# Side-chain recognition at the core-binding domain of an Aphanomyces protein

The starting design was a 91-residue minibinder directed at a core-binding (CB) domain-containing protein from Aphanomyces.

Target sequence: MDRANKVYQKELKRFLDFLGRADELNDPNFAEATLLDVTPEDIRRYFNLKAFGTIAPTPESLPTHARANSLKYVKKMLSAFMPRRMILWDEIRREGNPTRSPVVNDVIKLGMKCYTIVHRVF

Starting binder sequence: SLTLSDMLKVLKEIKEAVENGGNIDPDMFAFDVIIDNIKDEDLEAEMIELYMELDDENASKEEKLKQVDEAIAVVEEEIKKSEETGNDLLN

This is the structural model for those sequences.
């Protein structure tokens, strides 16, 4: 558990830093409820940065940076910190675990499809 | 089934590839399949950290080698623990 906690905490810090919220980890009032306002769109932008090197890829962009499996691992690690960890994201109510949403899953699926294109010989 | 010896063999192959070329595709070593079969959370996290370091284009060869050496050390320690207890439950 101690090693897993260290690895997972590093990734949470990177994500919060991406959101401009890195100081929240040092705030004595930090609690799991602090993350209730995280959205699937926040996570999609983070994944776009990791996969494309930009939060705003164009339709012509290829995800030549992080592989889809790295995004899958980031999803797993961030999911562990979400207050409603076991709840699938409900798009109508806009609540649940934002990592467990179609928006996030679609970015990972795009990475899988583009990996084949990028790494196949034409 | 996946054994600690299987993991160690793959990690040593990855290490050799990094030493010879620097940028390697961990999926070409089925490292993703290995990670998917790990049940121990601490061991899984160590392997995930290695995977992501190998996948980081900004990580130097030396940084990647340091991470793979750490992963090898962890697996070797787990193998020794299994041998010392006489417990084959990790088979």
């Amino acid at each position: 558990m101690d090693r897993a906690n260290k690895v997972y905490q590093k990734e949470l810090k990177r994500f919060l830093d991406f959101l401009g919220r890195a100081d929240e980890l040092n705030d004595p009032n930090f609690a799991e409820a602090t993350l209730l306002d995280v959205t699937p769109e926040d996570i999609r932008r983070y994944f776009n940065l990791k996969a494309f090197g930009t939060i705003a890829p164009t339709p012509e962009s290829l995800p030549t940076h992080a592989r889809a499996n790295s995004l899958k691992y980031v999803k797993k690690m961030l999911s562990a910190f979400m207050p409603r960890r076991m709840i699938l994201w409900d798009e109508i109510r806009r609540e649940g675990n934002p990592t467990r949403s179609p928006v996030v899953n679609d970015v990972i699926k795009l990475g899988m499809k583009c990996y084949t294109i990028v790494h196949r010989v034409f | 089934s996946l054994t600690l010896s299987d993991m160690l063999k793959v990690l040593k192959e990855i290490k050799e590839a990094v030493e010879n070329g620097g940028n390697i595709d961990p999926d070409m070593f089925a490292f993703d399949v290995i990670i998917d079969n790990i049940k121990d959370e601490d061991l899984e996290a160590e392997m995930i950290e290695l995977y992501m370091e190998l996948d980081d284009e900004n990580a130097s060869k030396e940084e990647k080698l340091k991470q793979v050496d750490e992963a090898i050390a962890v697996v070797e320690e787990e193998i020794k623990k299994s041998e010392e207890t006489g417990n084959d439950l990790l088979n």

All structures were models of the target–binder complex, and all binding outcomes were predicted from them rather than measured.

The binder presented its second and third helices to the target. On helix 3, Asp42, Ala45, Glu46 and Glu49 lay along the target's N-terminal helix, from Arg3 to Lys10. Ile48, Tyr51 and Met52 covered another target helix around Tyr73 and Met77, while Asp55 and the loop residue Glu57 met the target loop from His65 to Arg67. Helix 2 placed Ile35 against target Tyr73 and offered aspartates to Arg67, Asn69 and Lys72.

Each trial was made on, and compared with, the best design so far, called the incumbent. All substitutions were in the binder.

## Trial 1: E57P

E57P, in the loop after helix 3, left predicted binding essentially unchanged. Glu57 had both packed against target His65 and hydrogen-bonded to it. Proline kept only the packing, which suggested that the hydrogen bond contributed little. The starting design remained the incumbent.

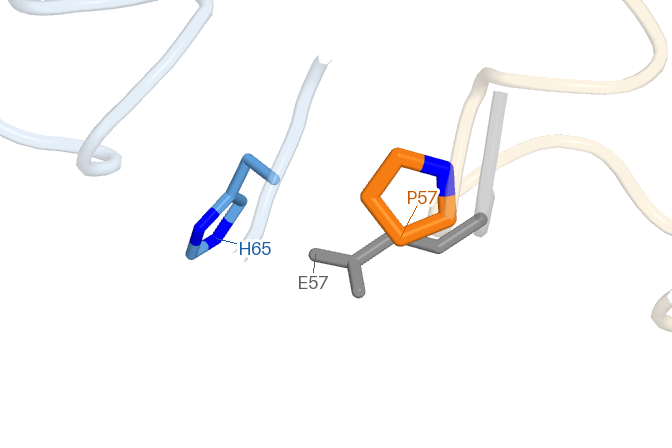
E57P beside target His65, with the old side chain in gray, the new one in orange and target residues in blue. Throughout, dashed lines are the polar contacts of just the one model drawn; only those that persist from model to model count as bonds in the text.

## Trial 2: V33Y/E44Q

The calculation favored V33Y/E44Q, on helices 2 and 3. Neither valine nor tyrosine at position 33 made a stable target contact. Glu44 gave up a salt bridge to target Lys76, which the neutral glutamine only grazed. Meanwhile, binder Ile48 packed against Lys76 and Asp36 gained a hydrogen bond to target Tyr73. These adjustments may have outweighed the lost ion pair, although neither substitution could be credited alone. Both were carried forward.

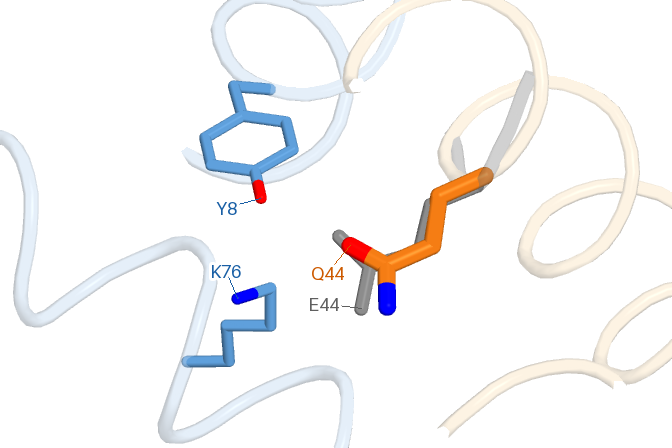
E44Q with target Tyr8 and Lys76.

## Trial 3: M52L/D55A

M52L/D55A, on helix 3, was predicted to be roughly neutral. Leucine only brushed target Val74 and Met77, against which Met52 had packed. Ala55 stayed against target Ala66 but lost the aspartate's salt bridge to Arg67 and its hydrogen bonds to the Arg67 backbone and Ser70. Binder Asp25 also parted from Arg67. New contacts from binder Pro26 and Asp27 to target Ala66 and His65, respectively, may have compensated. The incumbent was retained.

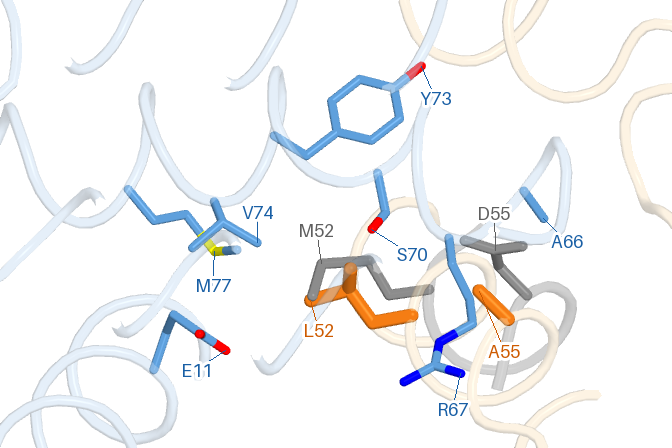
M52L/D55A with target Ala66, Arg67, Ser70, Val74 and Met77 among the residues drawn.

## Trial 4: E41L/E46F

Predicted binding was reduced by E41L/E46F, early in helix 3. Leu41 packed against target Met1, whereas the glutamate had merely skirted Ala4. Phe46 lay against target Arg3 but could not reproduce the salt bridge of Glu46, and binder Ile48 lost contact with target Lys76. Nonpolar packing may have been a poor exchange for charge pairing here. The pair was discarded.

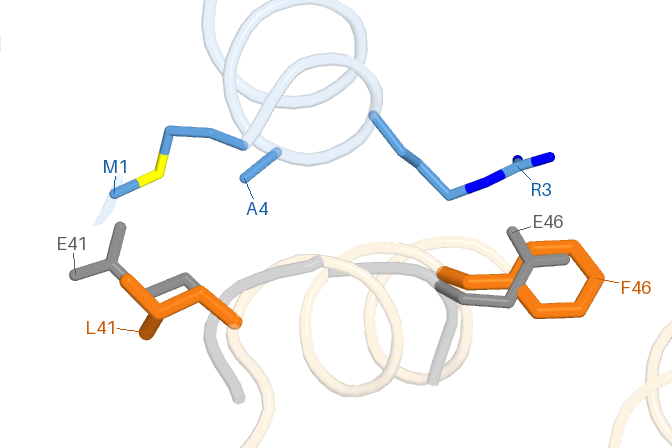
E41L/E46F with target Met1, Arg3 and Ala4.

## Trial 5: Q44Y/Y51R

Q44Y/Y51R, both on helix 3, ranked far lower. Tyr44 gained packing and a hydrogen bond with target Lys76. Tyr51, however, had rested against target Asn69, Ser70 and Tyr73, and arginine kept only the Tyr73 contact while reaching to the Ala66 backbone. A flexible cation was plausibly a poor replacement for a broad ring near target Arg67 and Lys72, though the two effects were not separated. Neither substitution was kept.

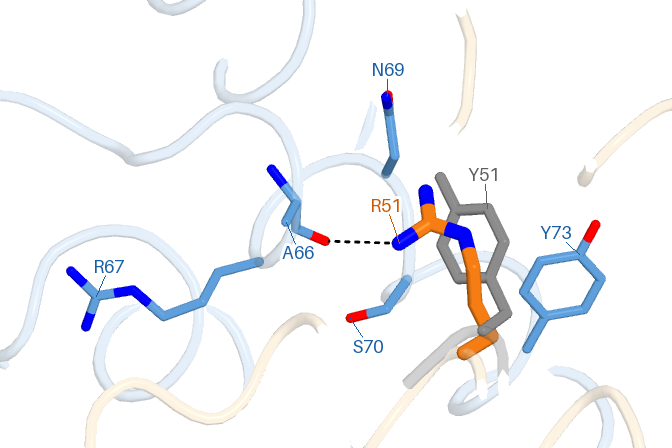
Y51R with target Ala66, Arg67, Asn69, Ser70 and Tyr73.

## Trial 6: E41Q/E70I

E41Q/E70I, on helices 3 and 4, was predicted to be strongly deleterious. Position 41 only grazed target Ala4 before and after, and position 70 had no persistent target contact. Packing lapsed between binder Ile48 and target Lys76, and between Asp55 and Ala66, but these small changes did not explain so large a loss. The incumbent stood.

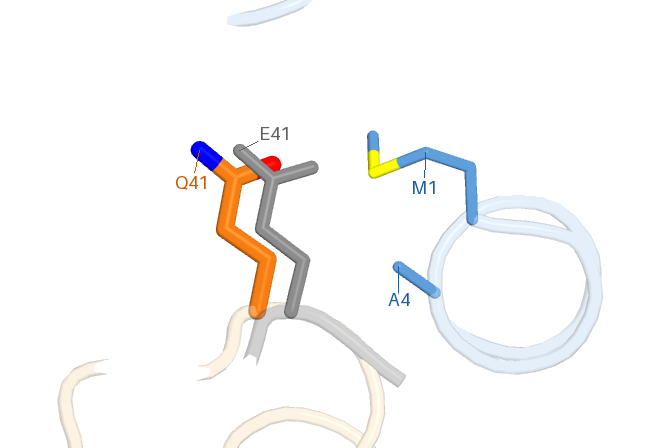
E41Q with target Met1 and Ala4.

## Trial 7: I48V/Y51K

The calculation strongly disfavored I48V/Y51K, in the middle of helix 3. The shorter Val48 still touched target Tyr73 and Met77, but not Lys76. Lys51 hydrogen-bonded to target Ser70 and the Ala66 backbone yet lost the tyrosine's packing on Tyr73. The binder shifted, and its Met52 left target Met77. As in trial 5, new hydrogen bonds apparently could not replace an aromatic surface, although the valine may have shared responsibility. The variant was dropped.

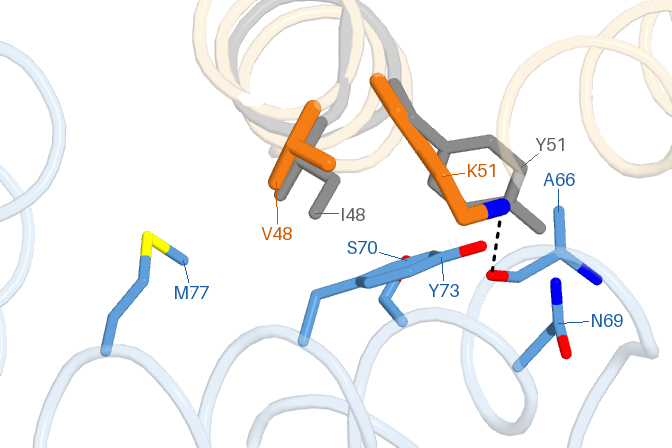
I48V/Y51K with target Ala66, Asn69, Ser70, Tyr73 and Met77, the old binder being laid onto the new pose.

## Trial 8: F29R/D42N

Predicted binding was improved by F29R/D42N, on helices 2 and 3. Phe29 had made no lasting target contact, and arginine just reached target Tyr115. Asn42 kept the aspartate's hydrogen bonds to the backbone of target Arg3 and Ala4 while releasing Met1, so this role evidently needed no charge. Binder Asp32 exchanged a hydrogen bond to target Asn69 for one to Tyr73 and a salt bridge to Lys72, a possible source of the gain. The pair entered the incumbent, their separate effects unresolved.

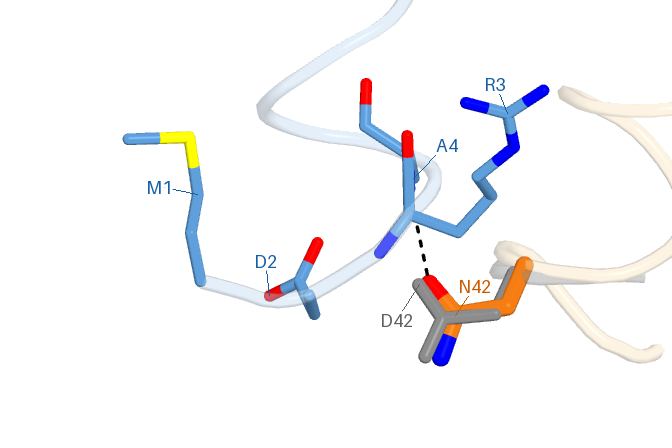
D42N with target Met1, Asp2, Arg3 and Ala4.

## Trial 9: D25I/R29F

D25I/R29F, on helix 2, ranked much lower. Asp25 had formed a salt bridge with target Arg67 and a hydrogen bond with His119. Isoleucine instead packed against target Tyr115, and the restored Phe29 against Tyr115 and Val121. This greasier contact seemingly failed to make up for the polar ones, although the reversal at position 29 could also have mattered. Both substitutions were discarded.

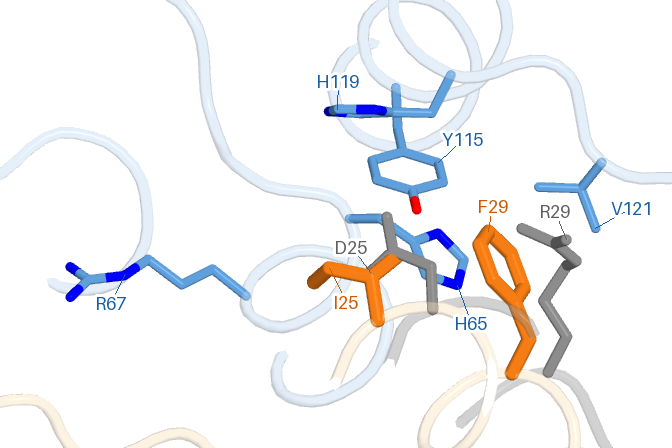
D25I/R29F with target His65, Arg67, Tyr115, His119 and Val121.

## Trial 10: D55A

D55A on its own was predicted to be highly deleterious. The helix 3 aspartate had engaged both the side chain and the backbone of target Arg67, along with Ser70. With alanine, the binder could not be placed reliably. This suggested that the carboxylate anchored the incumbent, and that the tolerance seen in trial 3 depended on Leu52 or on the earlier background. Asp55 was retained.

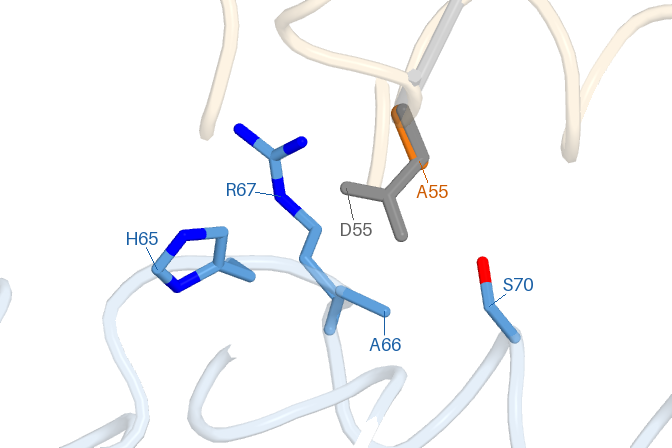
D55A with target His65, Ala66, Arg67 and Ser70, the variant being laid onto the earlier design's pose.

## Trial 11: A45E/D55E

A45E/D55E, on helix 3, sharply reduced predicted binding. Ala45 had fitted against target Ala4 and Val7, whereas glutamate reached to Tyr8 and Lys76. Glu55 kept the hydrogen bond to target Ser70 but lost Ala66 and Arg67 despite its conserved charge. The binder shifted, detaching its Asn42 from the target's N-terminal helix. Either longer side chain may have spoiled a close fit, and new salt bridges to target Lys10 did not rescue it. The incumbent was kept.

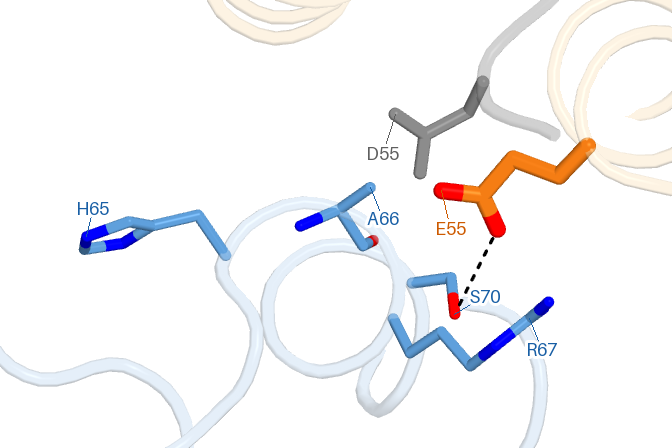
D55E with target His65, Ala66, Arg67 and Ser70.

## Trial 12: D55A/V74I

D55A/V74I ranked far below the incumbent. Binder position 74, on helix 4, had no regular target contact with either side chain. Ala55 packed against target Ala66 and Arg67 without the aspartate's polar bonds, and binder Asp25 also lost its salt bridge to Arg67. Since D55A alone had given a similar outcome, it was the likely cause. The pair was set aside.

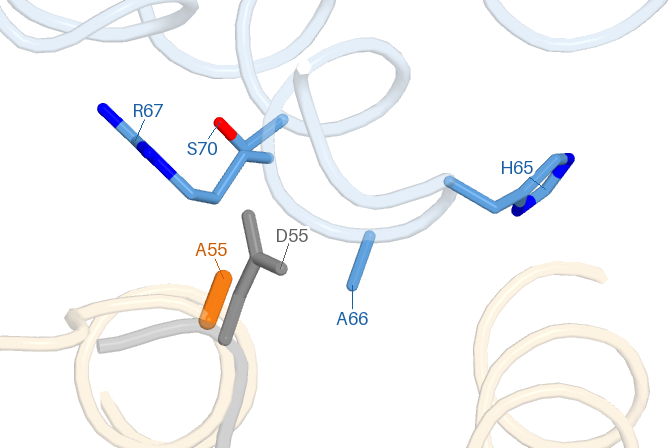
D55A with target His65, Ala66, Arg67 and Ser70.

## Trial 13: P26E

P26E, near the start of helix 2, was predicted to be beneficial. Neither residue made steady contact with the target, so contacts did not explain the gain. Glutamate might have suited the helix better, or complemented the basic target surface from a distance. The variant became the incumbent.

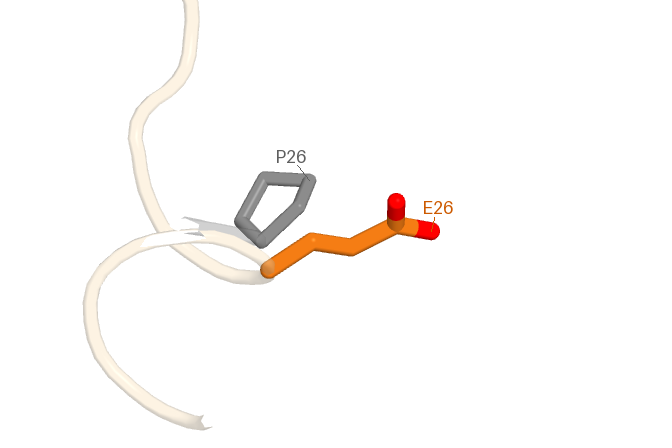
P26E, with no target residue close enough to be drawn.

## Trial 14: I24Y

I24Y, in the loop before helix 2, was disfavored by the calculation. Ile24 had touched target Arg67 only lightly, and tyrosine found no stable partner on the target. So faint a contact hardly accounted for the result; the ring may instead have disturbed the binder's own loop. Isoleucine was kept.

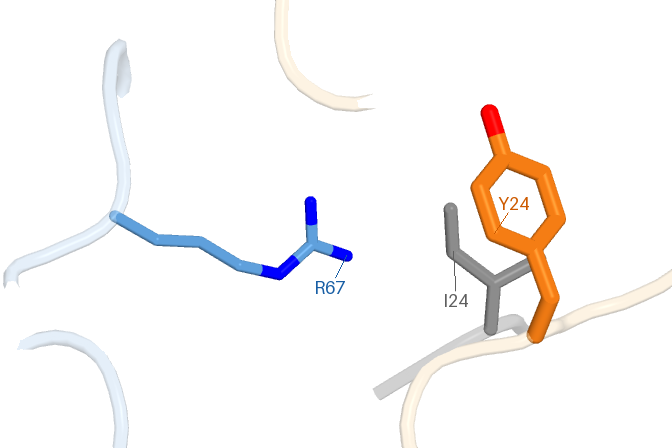
I24Y with target Arg67.

## Trial 15: D25T/D32F

Predicted binding was greatly reduced by D25T/D32F, on helix 2. Asp25 had paired with target Arg67, while Asp32 had paired with Lys72 and hydrogen-bonded to Tyr73. Neither replacement held a target contact, and the binder adopted a different pose. The acids probably helped to orient this helix, although their shares could not be separated. The incumbent was unaffected.

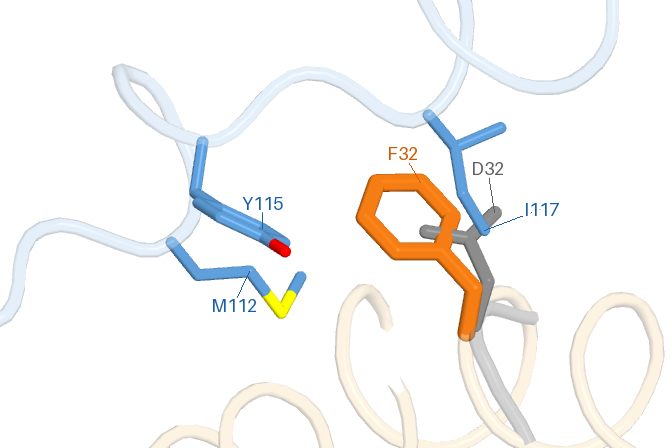
D32F with target Met112, Tyr115 and Ile117, the old binder being laid onto the new pose.

## Trial 16: N42I/M52E

N42I/M52E, on helix 3, was strongly disfavored by the calculation. Asn42 had hydrogen-bonded to the backbone of target Ala4, and Met52 had packed against target Val74 and Met77. No dependable binding geometry emerged for the variant. Isoleucine lacked a hydrogen-bonding side chain, and glutamate would have brought charge to a nonpolar patch; either could have been responsible. Neither was adopted.

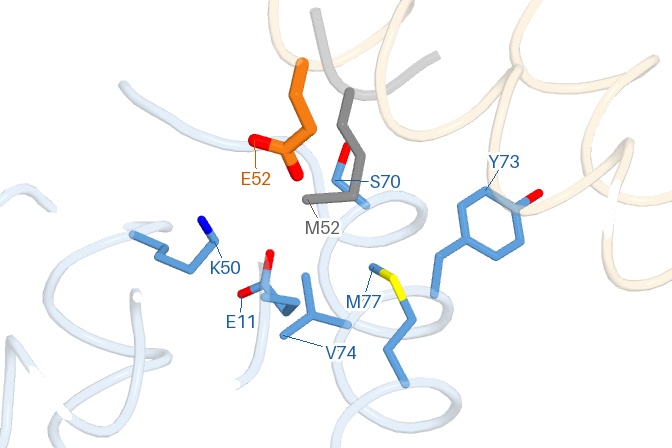
M52E with target Tyr73, Val74 and Met77 among the residues drawn.

## Trial 17: R29K/E49R

R29K/E49R, on helices 2 and 3, left predicted binding about the same. Lys29 packed against target Tyr115, which arginine had only grazed. Arg49 lost the glutamate's salt bridges to target Arg3 and Lys10 but still lay against Val7, and binder Ile48 regained target Lys76. Those ion pairs were apparently dispensable, or offset by the added packing. The incumbent stayed in place.

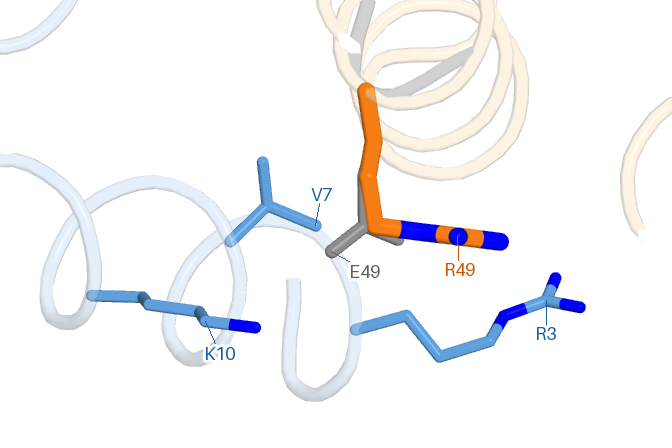
E49R with target Arg3, Val7 and Lys10.

## Trial 18: D32K

D32K, on helix 2, ranked far lower. The aspartate's contacts with target Asn69, Lys72 and Tyr73 disappeared, and the binder took up another pose, with Lys32 against target Phe122. Together with trial 15, this single substitution suggested that a carboxylate facing Lys72 helped to hold the original orientation. It was not carried forward.

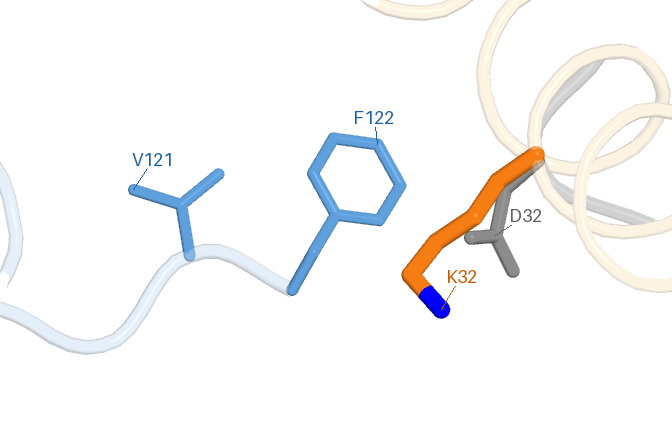
D32K with target Val121 and Phe122, the old binder being laid onto the new pose.

## The final design and the target's preferences

The best design was that of trial 13, which carried P26E/F29R/V33Y/D42N/E44Q. Its predicted binding was greatly improved over the start, and its interface was modeled with confidence.

Final binder sequence: SLTLSDMLKVLKEIKEAVENGGNIDEDMRAFDYIIDNIKDENLQAEMIELYMELDDENASKEEKLKQVDEAIAVVEEEIKKSEETGNDLLN

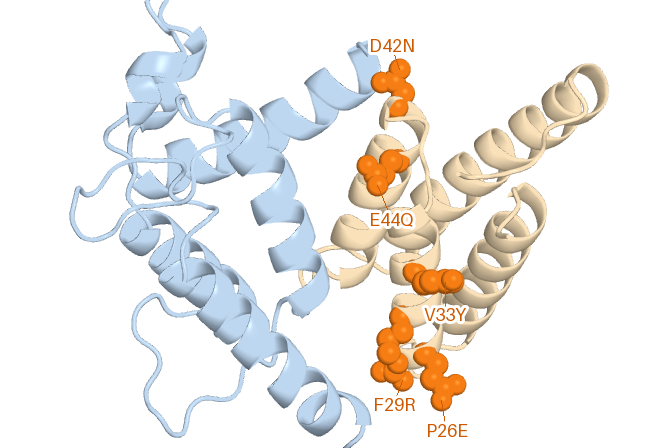
The final complex, with the target in pale blue, the binder in pale orange and side chains differing from the start as orange spheres.

The predictions favored acidic side chains facing target Arg67 and Lys72. Single substitutions gave the clearest support to binder Asp32 and Asp55, although Asp55 had been replaceable in one earlier context. Asp25 and Asp36 completed this acidic set.

Paired substitutions pointed, less directly, to a close fit along helix 3: an aromatic residue at position 51 against target Asn69, Ser70 and Tyr73; nonpolar residues at 48 and 52 over Tyr73, Val74 and Met77; a small residue at 45 against Ala4 and Val7; and asparagine or aspartate at 42 for the N-terminal backbone. Polar contacts at 44, 49 and 57 appeared expendable, and glutamate was favored over proline at 26 without touching the target.

The calculations argued against removing or reversing the charges facing Arg67 and Lys72, adding charge at 45, 51 or 52, and placing tyrosine at 24. Extra hydrophobic contact at the margins did not make up for such polar losses in trial 9, and the favored designs all preserved the central packing and its flanking aspartates.